Mutating a nanobody against a bacterial CARD domain-containing protein

The starting design is a 118-residue nanobody that lies against a mostly helical surface of its target, a CARD domain-containing protein from unclassified Gammaproteobacteria. All structures and binding outcomes here are computed predictions, not assay results.

Target sequence: MLMKLIRGGKRTASINEQDWRFVQQGLNQCLASGFITEAERRRIMKYLETNERVEVAVRSLMTGSRSVNSFILSLLQAADDSQLRNDS

Starting nanobody: QVQLVESGGGLVQAGGSLRLSCAASGSTITDYTIGWYRQAPGKERELVAAIDGGDGTIYYADSVKGRFTISRDNAKNTVYLQMNSLKPEDTAVYYCAALDNDTRTKYWGQGTQVTVSS

This is the structural model for those sequences.
């Protein structure tokens, strides 16, 4: 089942429901431990909600990560990198 | 339980370099994600760079990308932060922290002061 991400009442992307739950669970764990701040969580969420190829990006990073922490680091880096490209 | 000791901080002129070390004992860094954080007066602590001790995944904050390099030496159980092209806005207390990849327990070092003068 694909989950549809909606922003401002318009569909932006789709992601597998299990992958979305894994992302949210990882974010919650890292936030609770203090590994990331709420500001960093929001940057990751903005990236996920606005990425037209979010499922591919998430699956790629999941495959490359040995741990939830590594996965969340990779997401944070992807989020920051996409913001730099948009600013330039 | 892992214990972390930072070293390498100090006073340096803008444009200069410092290398911070985070030496771990009591446990191997391969089981942890090690992050360097900094906190300037009146500001919230921020993640500057991180490395997973097992798979080597690396993160850099935008403000330091291209200037700072995080690395690890598993044999010495140590993580390093090479800071080049230092700016006054890099002035802060720098902390290393180890986040257990399984238990989510986080361990902090004592911090080391980095001061960059103009």
């Amino acid at each position: 089942m694909l989950m549809k991400l909606i922003r401002g009442g318009k569909r932006t992307a789709s992601i597998n429901e299990q992958d979305w739950r894994f992302v949210q669970q990882g974010l919650n764990q890292c936030l609770a431990s203090g590994f990331i701040t709420e500001a960093e969580r929001r940057r990751i969420m903005k990236y996920l909600e606005t990425n037209e190829r979010v499922e591919v990006a998430v699956r790629s990073l999941m495959t490359g990560s040995r741990s939830v922490n590594s996965f969340i680091l990779s997401l944070l880096q992807a989020a920051d990198d996409s913001q730099l490209r948009n600013d330039s | 339980q892992v214990q972390l000791v930072e070293s390498g901080g100090g006073l340096v002129q803008a444009g200069g370099s410092l290398r911070l070390s985070c030496a771990a004992s009591g446990s191997t860094i391969t089981d942890y994600t090690i992050g360097w954080y900094r906190q300037a007066p009146g500001k919230e602590r921020e993640l500057v760079a991180a490395i997973d001790g097992g798979d080597g995944t690396i993160y850099y904050a935008d403000s330091v990308k291209g200037r700072f390099t995080i690395s690890r030496d598993n044999a010495k159980n140590t993580v390093y932060l090479q800071m080049n092209s230092l700016k006054p806005e890099d002035t802060a207390v720098y902390y290393c922290a180890a986040l257990d990849n399984d238990t989510r327990t986080k361990y902090w070092g004592q911090g080391t002061q980095v001061t960059v003068s103009s």

Residues are numbered sequentially along each chain, not by an antibody scheme. The binder's CDR2 runs along the target from R66 to D80, while CDR1 and CDR3 meet target F35 and N69, with CDR3 also reaching Q29 and G34. The framework adds a hydrogen bond from Y37 to the backbone of target F35 and a salt bridge from K65 to target D81. Each trial mutates the running best, initially this design, and is compared with it.

Trial 1 combines A50->N and Y59->V in CDR2. A50 rests against target L73, while Y59 lies across target L73, L76 and Q77 and hydrogen-bonds to R43 and D80. Is this variant a weaker or stronger partner? Weaker, the prediction says, and it has no reliable pose. A polar amide beside leucine or the loss of the ring could each be responsible.

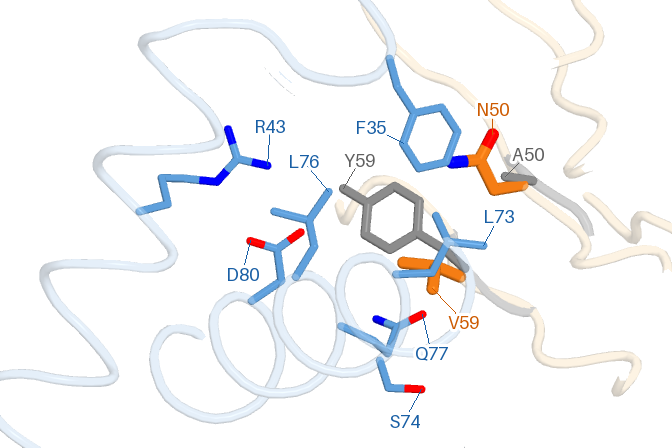
Y59->V and A50->N overlaid on the earlier pose near target L73, L76 and Q77, with old side chains gray, new ones orange and target residues blue. Here and below, any dashes link polar atoms that lie close in one sampled model; the text goes by what most predictions agree on, which may be fewer bonds.

Trial 2 makes D55->N in CDR2. D55 touches target R66 and hydrogen-bonds to its backbone and to S70. Would this help or hurt the interaction? It is predicted to hurt, leaving the binder's placement uncertain. Asparagine keeps the size but drops the charge, which suggests that a carboxylate suits this spot beside an arginine.

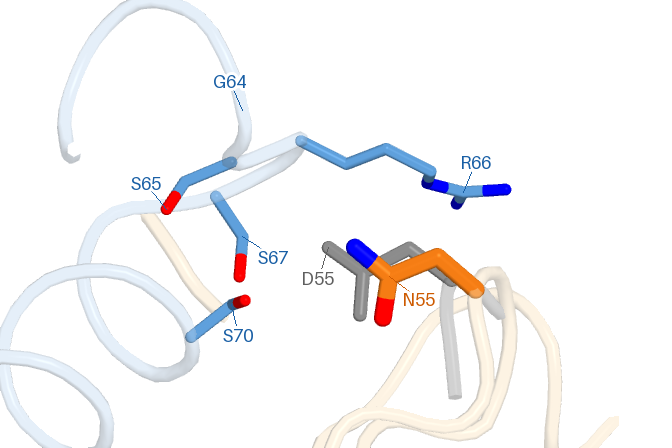
D55->N near target R66, S67 and S70.

Trial 3 pairs N101->T with K106->P in CDR3. N101 touches target S67 and hydrogen-bonds to N69, and K106 touches target G34 and bonds to its backbone. What happens to binding? It is predicted to improve, and the variant becomes the running best. T101 keeps only the S67 contact, and P106 rests on target S33. Elsewhere, binder E44 meets target T37 and binder T33 leaves target L73. Both mutated positions lose hydrogen bonding, so contacts do not readily explain the gain. Proline may stiffen the loop, but neither mutation is tested alone.

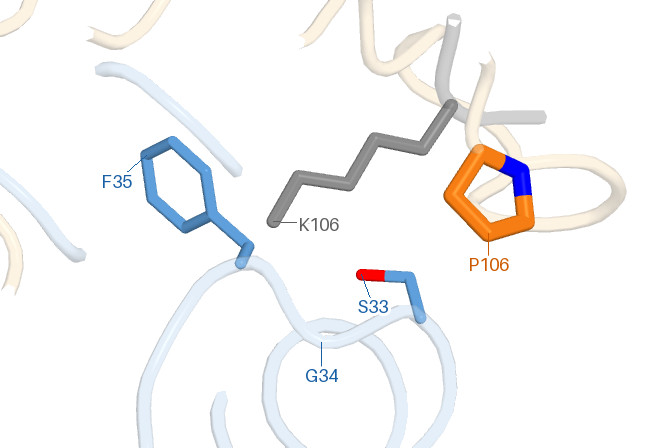
K106->P beside target S33, G34 and F35.

Trial 4 makes Y59->R and, in CDR3, T103->Y. In the running best, Y59 covers target L73, L76 and Q77 and bonds to D80, while T103 only grazes target Q29, C30, S33 and N69. Is the variant weaker or stronger? Much weaker, by prediction, with no dependable pose. Arginine may cover the leucines poorly, or the new tyrosine may crowd its neighbours.

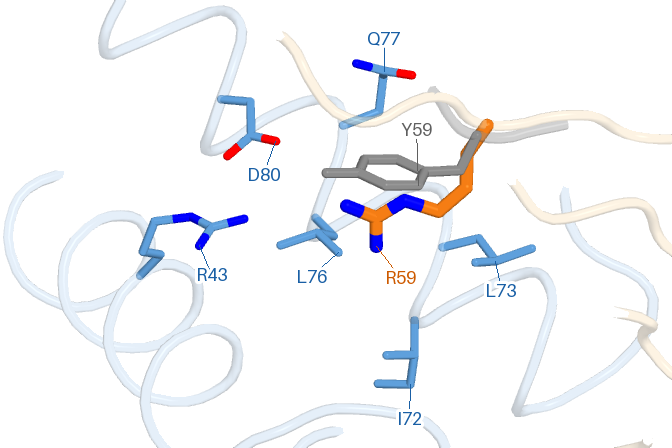
Y59->R overlaid on the earlier pose near target R43, L73, L76 and D80.

Trial 5 makes Y59->S alone, at the same leucine patch. Would it help or hurt? The model expects it to hurt badly and cannot place the binder with confidence. Serine has a hydroxyl too, but is probably too short to reach target D80 or cover the leucines.

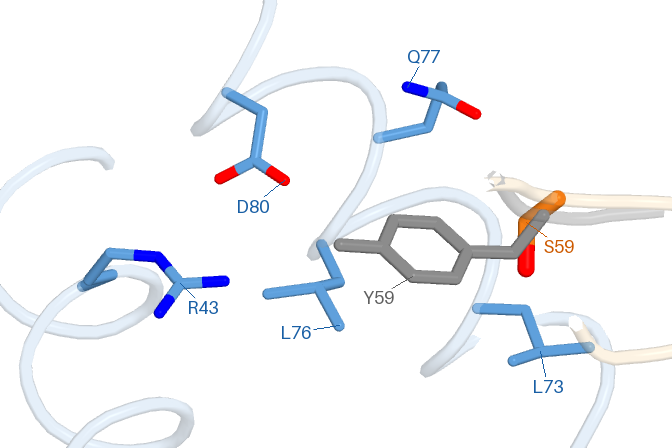
Y59->S overlaid on the earlier pose near target L73, L76, Q77 and D80.

Trial 6 uses Y59->I, putting a branched hydrocarbon where the ring meets target L73, L76 and Q77. What happens to binding? Predicted binding deteriorates sharply, and no clear pose emerges. Hydrophobicity alone seems insufficient, perhaps because isoleucine lacks the ring's reach and flat face.

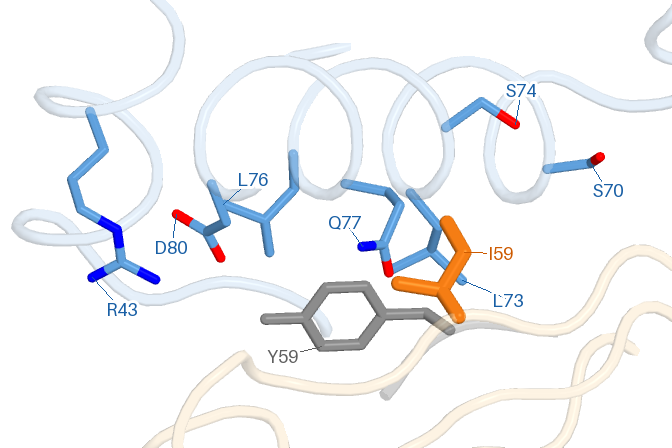
Y59->I near target L73, L76 and Q77.

Trial 7 makes T33->H in CDR1. T33 fits against target F35 and N69 and hydrogen-bonds to N69. Is this a weaker or stronger partner? Far weaker, the computation suggests, with the arrangement unresolved. Histidine can form hydrogen bonds, but its ring may be too large for the space.

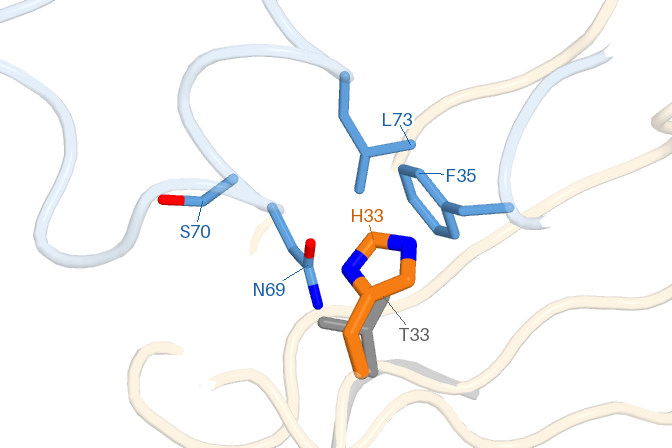
T33->H overlaid on the earlier pose near target F35 and N69.

Trial 8 makes Y59->F, removing only the hydroxyl that bonds to target D80. Would that help or hurt? Neither, really: predicted binding is about the same, and the running best keeps tyrosine. F59 loses the hydrogen bond but still lies across target L73, L76 and Q77. Set beside serine and isoleucine, this suggests that the aromatic ring supplies most of this position's value.

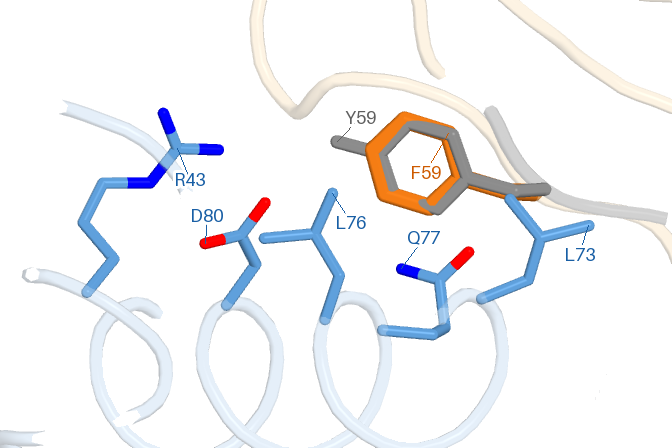
Y59->F near target L73, L76, Q77 and D80.

Trial 9 combines Y59->Q, on the target's leucine patch, with T103->S, which lightly brushes the target around Q29 and S33. What happens to binding? It is expected to fall steeply, and the pose is uncertain. Losing the ring is the likelier cause given the single mutations at 59, although S103 may contribute.

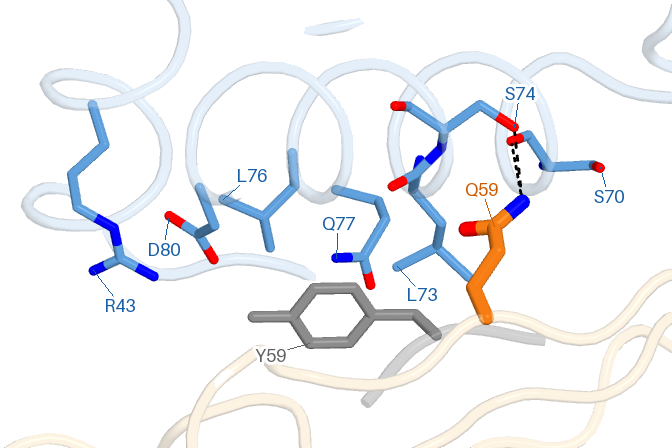
Y59->Q near target L73, L76, Q77 and D80.

Trial 10 makes L99->I in CDR3, where leucine leans on target F35. Is the variant weaker or stronger? Stronger, as modelled, and I99 joins T101 and P106 in the running best. I99 still touches F35, and binder E44 loses its contact with target T37. These contacts do not explain the gain, though branching nearer the backbone might improve the fit or steady the loop.

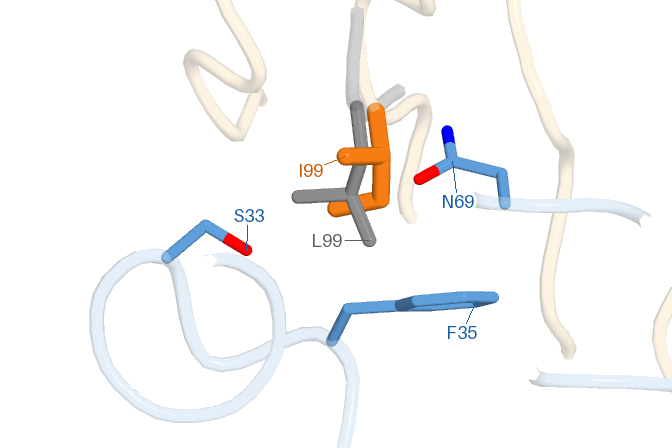
L99->I beside target S33, F35 and N69.

Trial 11 pairs D55->S with T57->I in CDR2. D55 bonds to the backbone of target R66 and to S70, and T57 also touches S70. Would the pair help or hurt? It is predicted to hurt greatly, with no trustworthy pose. As in trial 2, the charge at 55 is gone, but a larger, nonpolar residue against S70 could also be costly.

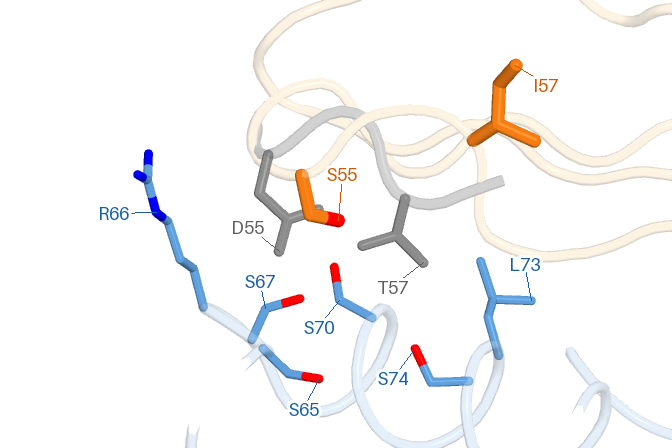
D55->S and T57->I overlaid on the earlier pose near target R66, S67 and S70.

Trial 12 combines D55->S and Y59->T, altering the residues that meet target R66 and S70 and the leucine patch. What happens to binding? Computed binding drops heavily, and the binder finds no convincing position. Both the carboxylate and the ring appear valuable from earlier trials, but their shares cannot be separated here.

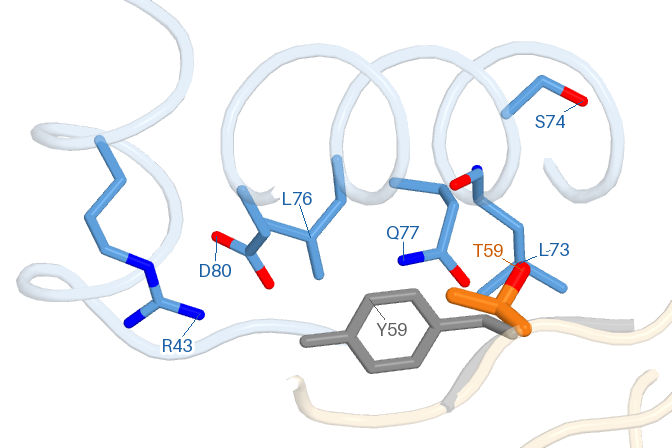
Y59->T overlaid on the earlier pose near target L73, L76, Q77 and D80.

Trial 13 makes T33->L, where threonine touches target F35 and bonds to N69. Is this partner weaker or stronger? Much weaker, the model indicates, and its placement is unreliable. Leucine might suit a neighbouring phenylalanine, but it adds bulk and has no side-chain group to bond with N69.

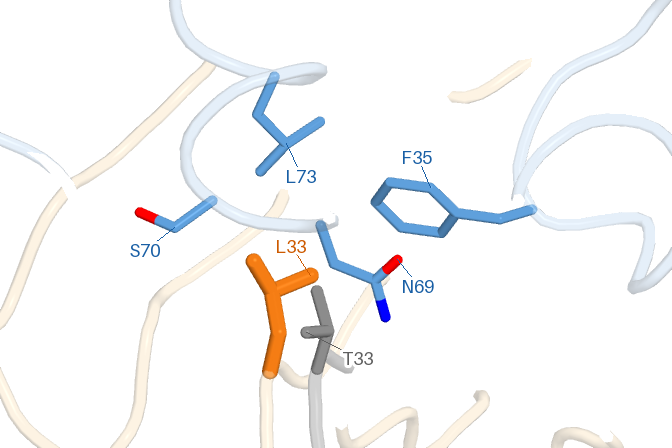
T33->L near target F35, N69 and L73.

Trial 14 makes D52->S in CDR2, where aspartate hydrogen-bonds to target S70. Would it help or hurt? The prediction is that it hurts severely, leaving no well-defined complex. Serine may be too short to make that bond, or the carboxylate may help shape the loop.

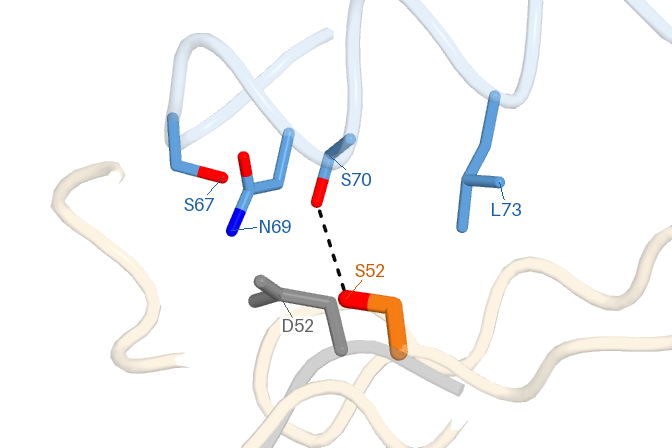
D52->S near target S67, N69 and S70.

Trial 15 makes A50->S, at the methyl group resting on target L73. What happens to binding? It is predicted to deteriorate greatly, with no reliable pose. Only a hydroxyl is added, so this spot probably has little tolerance for extra size or polarity, a reading that also fits the asparagine in trial 1.

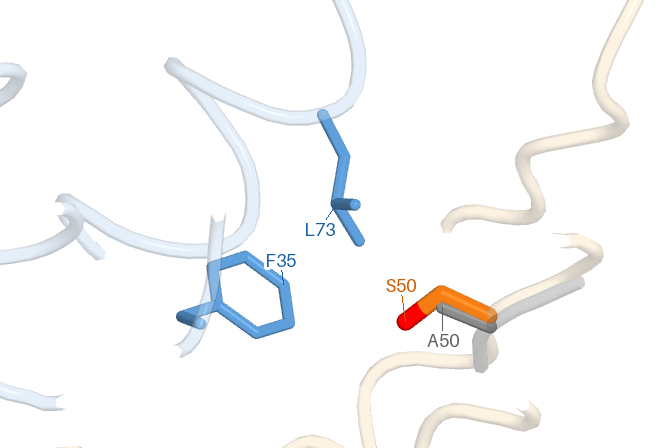
A50->S beside target F35 and L73.

Trial 16 makes T33->R, again next to target F35 and N69. Is the variant weaker or stronger? Far weaker, by computation, and the binder cannot be placed dependably. Histidine, leucine and arginine differ in chemistry but are all larger than threonine, so limited room is the simplest inference.

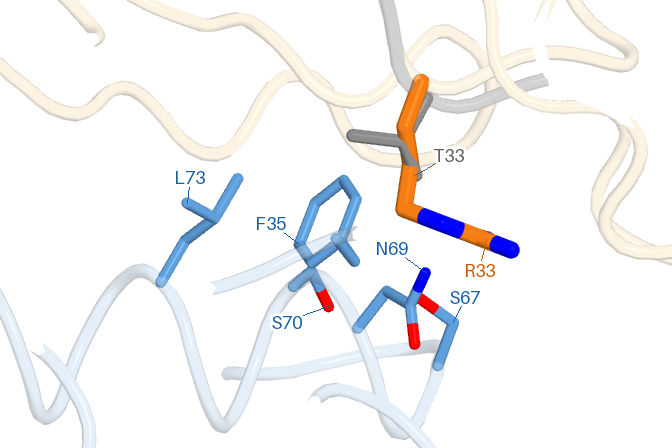
T33->R overlaid on the earlier pose near target F35, N69 and S70.

Trial 17 makes R104->T in CDR3. R104 touches and hydrogen-bonds to target Q29. Would this help or hurt? It is predicted to help greatly, and the variant becomes the running best. T104 nestles against target Q29, C30 and F35 and bonds to S33 through both side chain and backbone. The backbone of binder D100 now bonds to target N69, and those of D102 and T103 to Q29, while binder T33 loses touch with F35. The shorter side chain probably lets the whole loop settle closer.

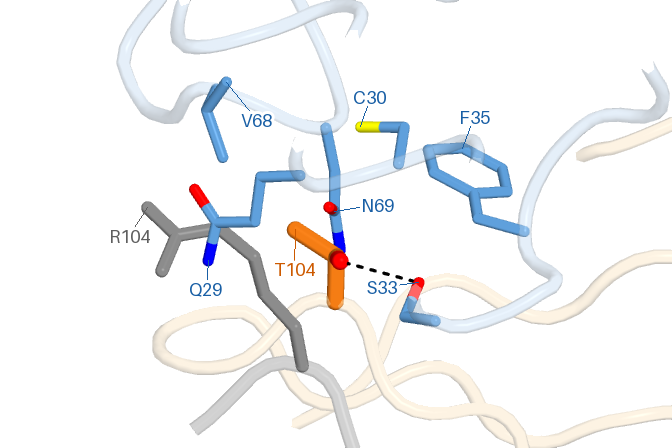
R104->T among target Q29, C30, S33 and F35.

The best design overall carries L99->I, N101->T, R104->T and K106->P, all in CDR3. It is predicted to bind far better than the starting design, with a confidently modelled interface.

Final nanobody: QVQLVESGGGLVQAGGSLRLSCAASGSTITDYTIGWYRQAPGKERELVAAIDGGDGTIYYADSVKGRFTISRDNAKNTVYLQMNSLKPEDTAVYYCAAIDTDTTTPYWGQGTQVTVSS

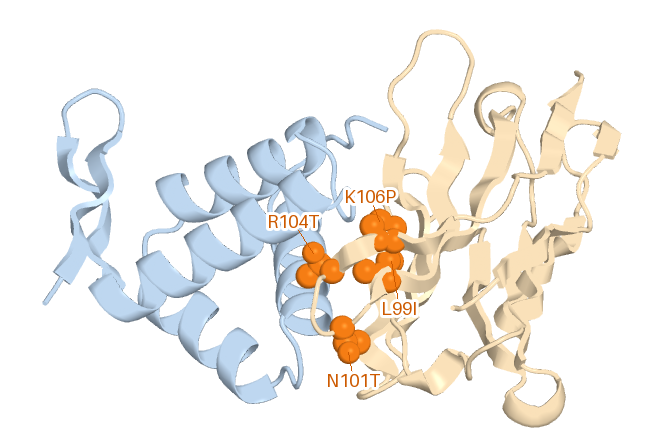
The final complex, with the target pale blue, the binder pale orange and the side chains that differ from the start as orange spheres.

Against this target, the predictions favor an aromatic ring at binder position 59, tyrosine or phenylalanine, over target L73, L76 and Q77, with alanine at 50 beside L73. They favor aspartate at 55 near target R66 and S70, and also at 52, although its bond to S70 is not seen in the final model. Position 33 suits a small threonine bonding to target N69. In CDR3, they favor isoleucine at 99 against target F35 and threonine at 104 against Q29, C30, S33 and F35, with the loop's backbone bonding to Q29, S33 and N69. T101 and P106 are supported only as a pair. The changes to avoid, by these predictions, are losing the ring at 59, neutralizing 52 or 55, enlarging 33, making 50 polar and restoring the long arginine at 104.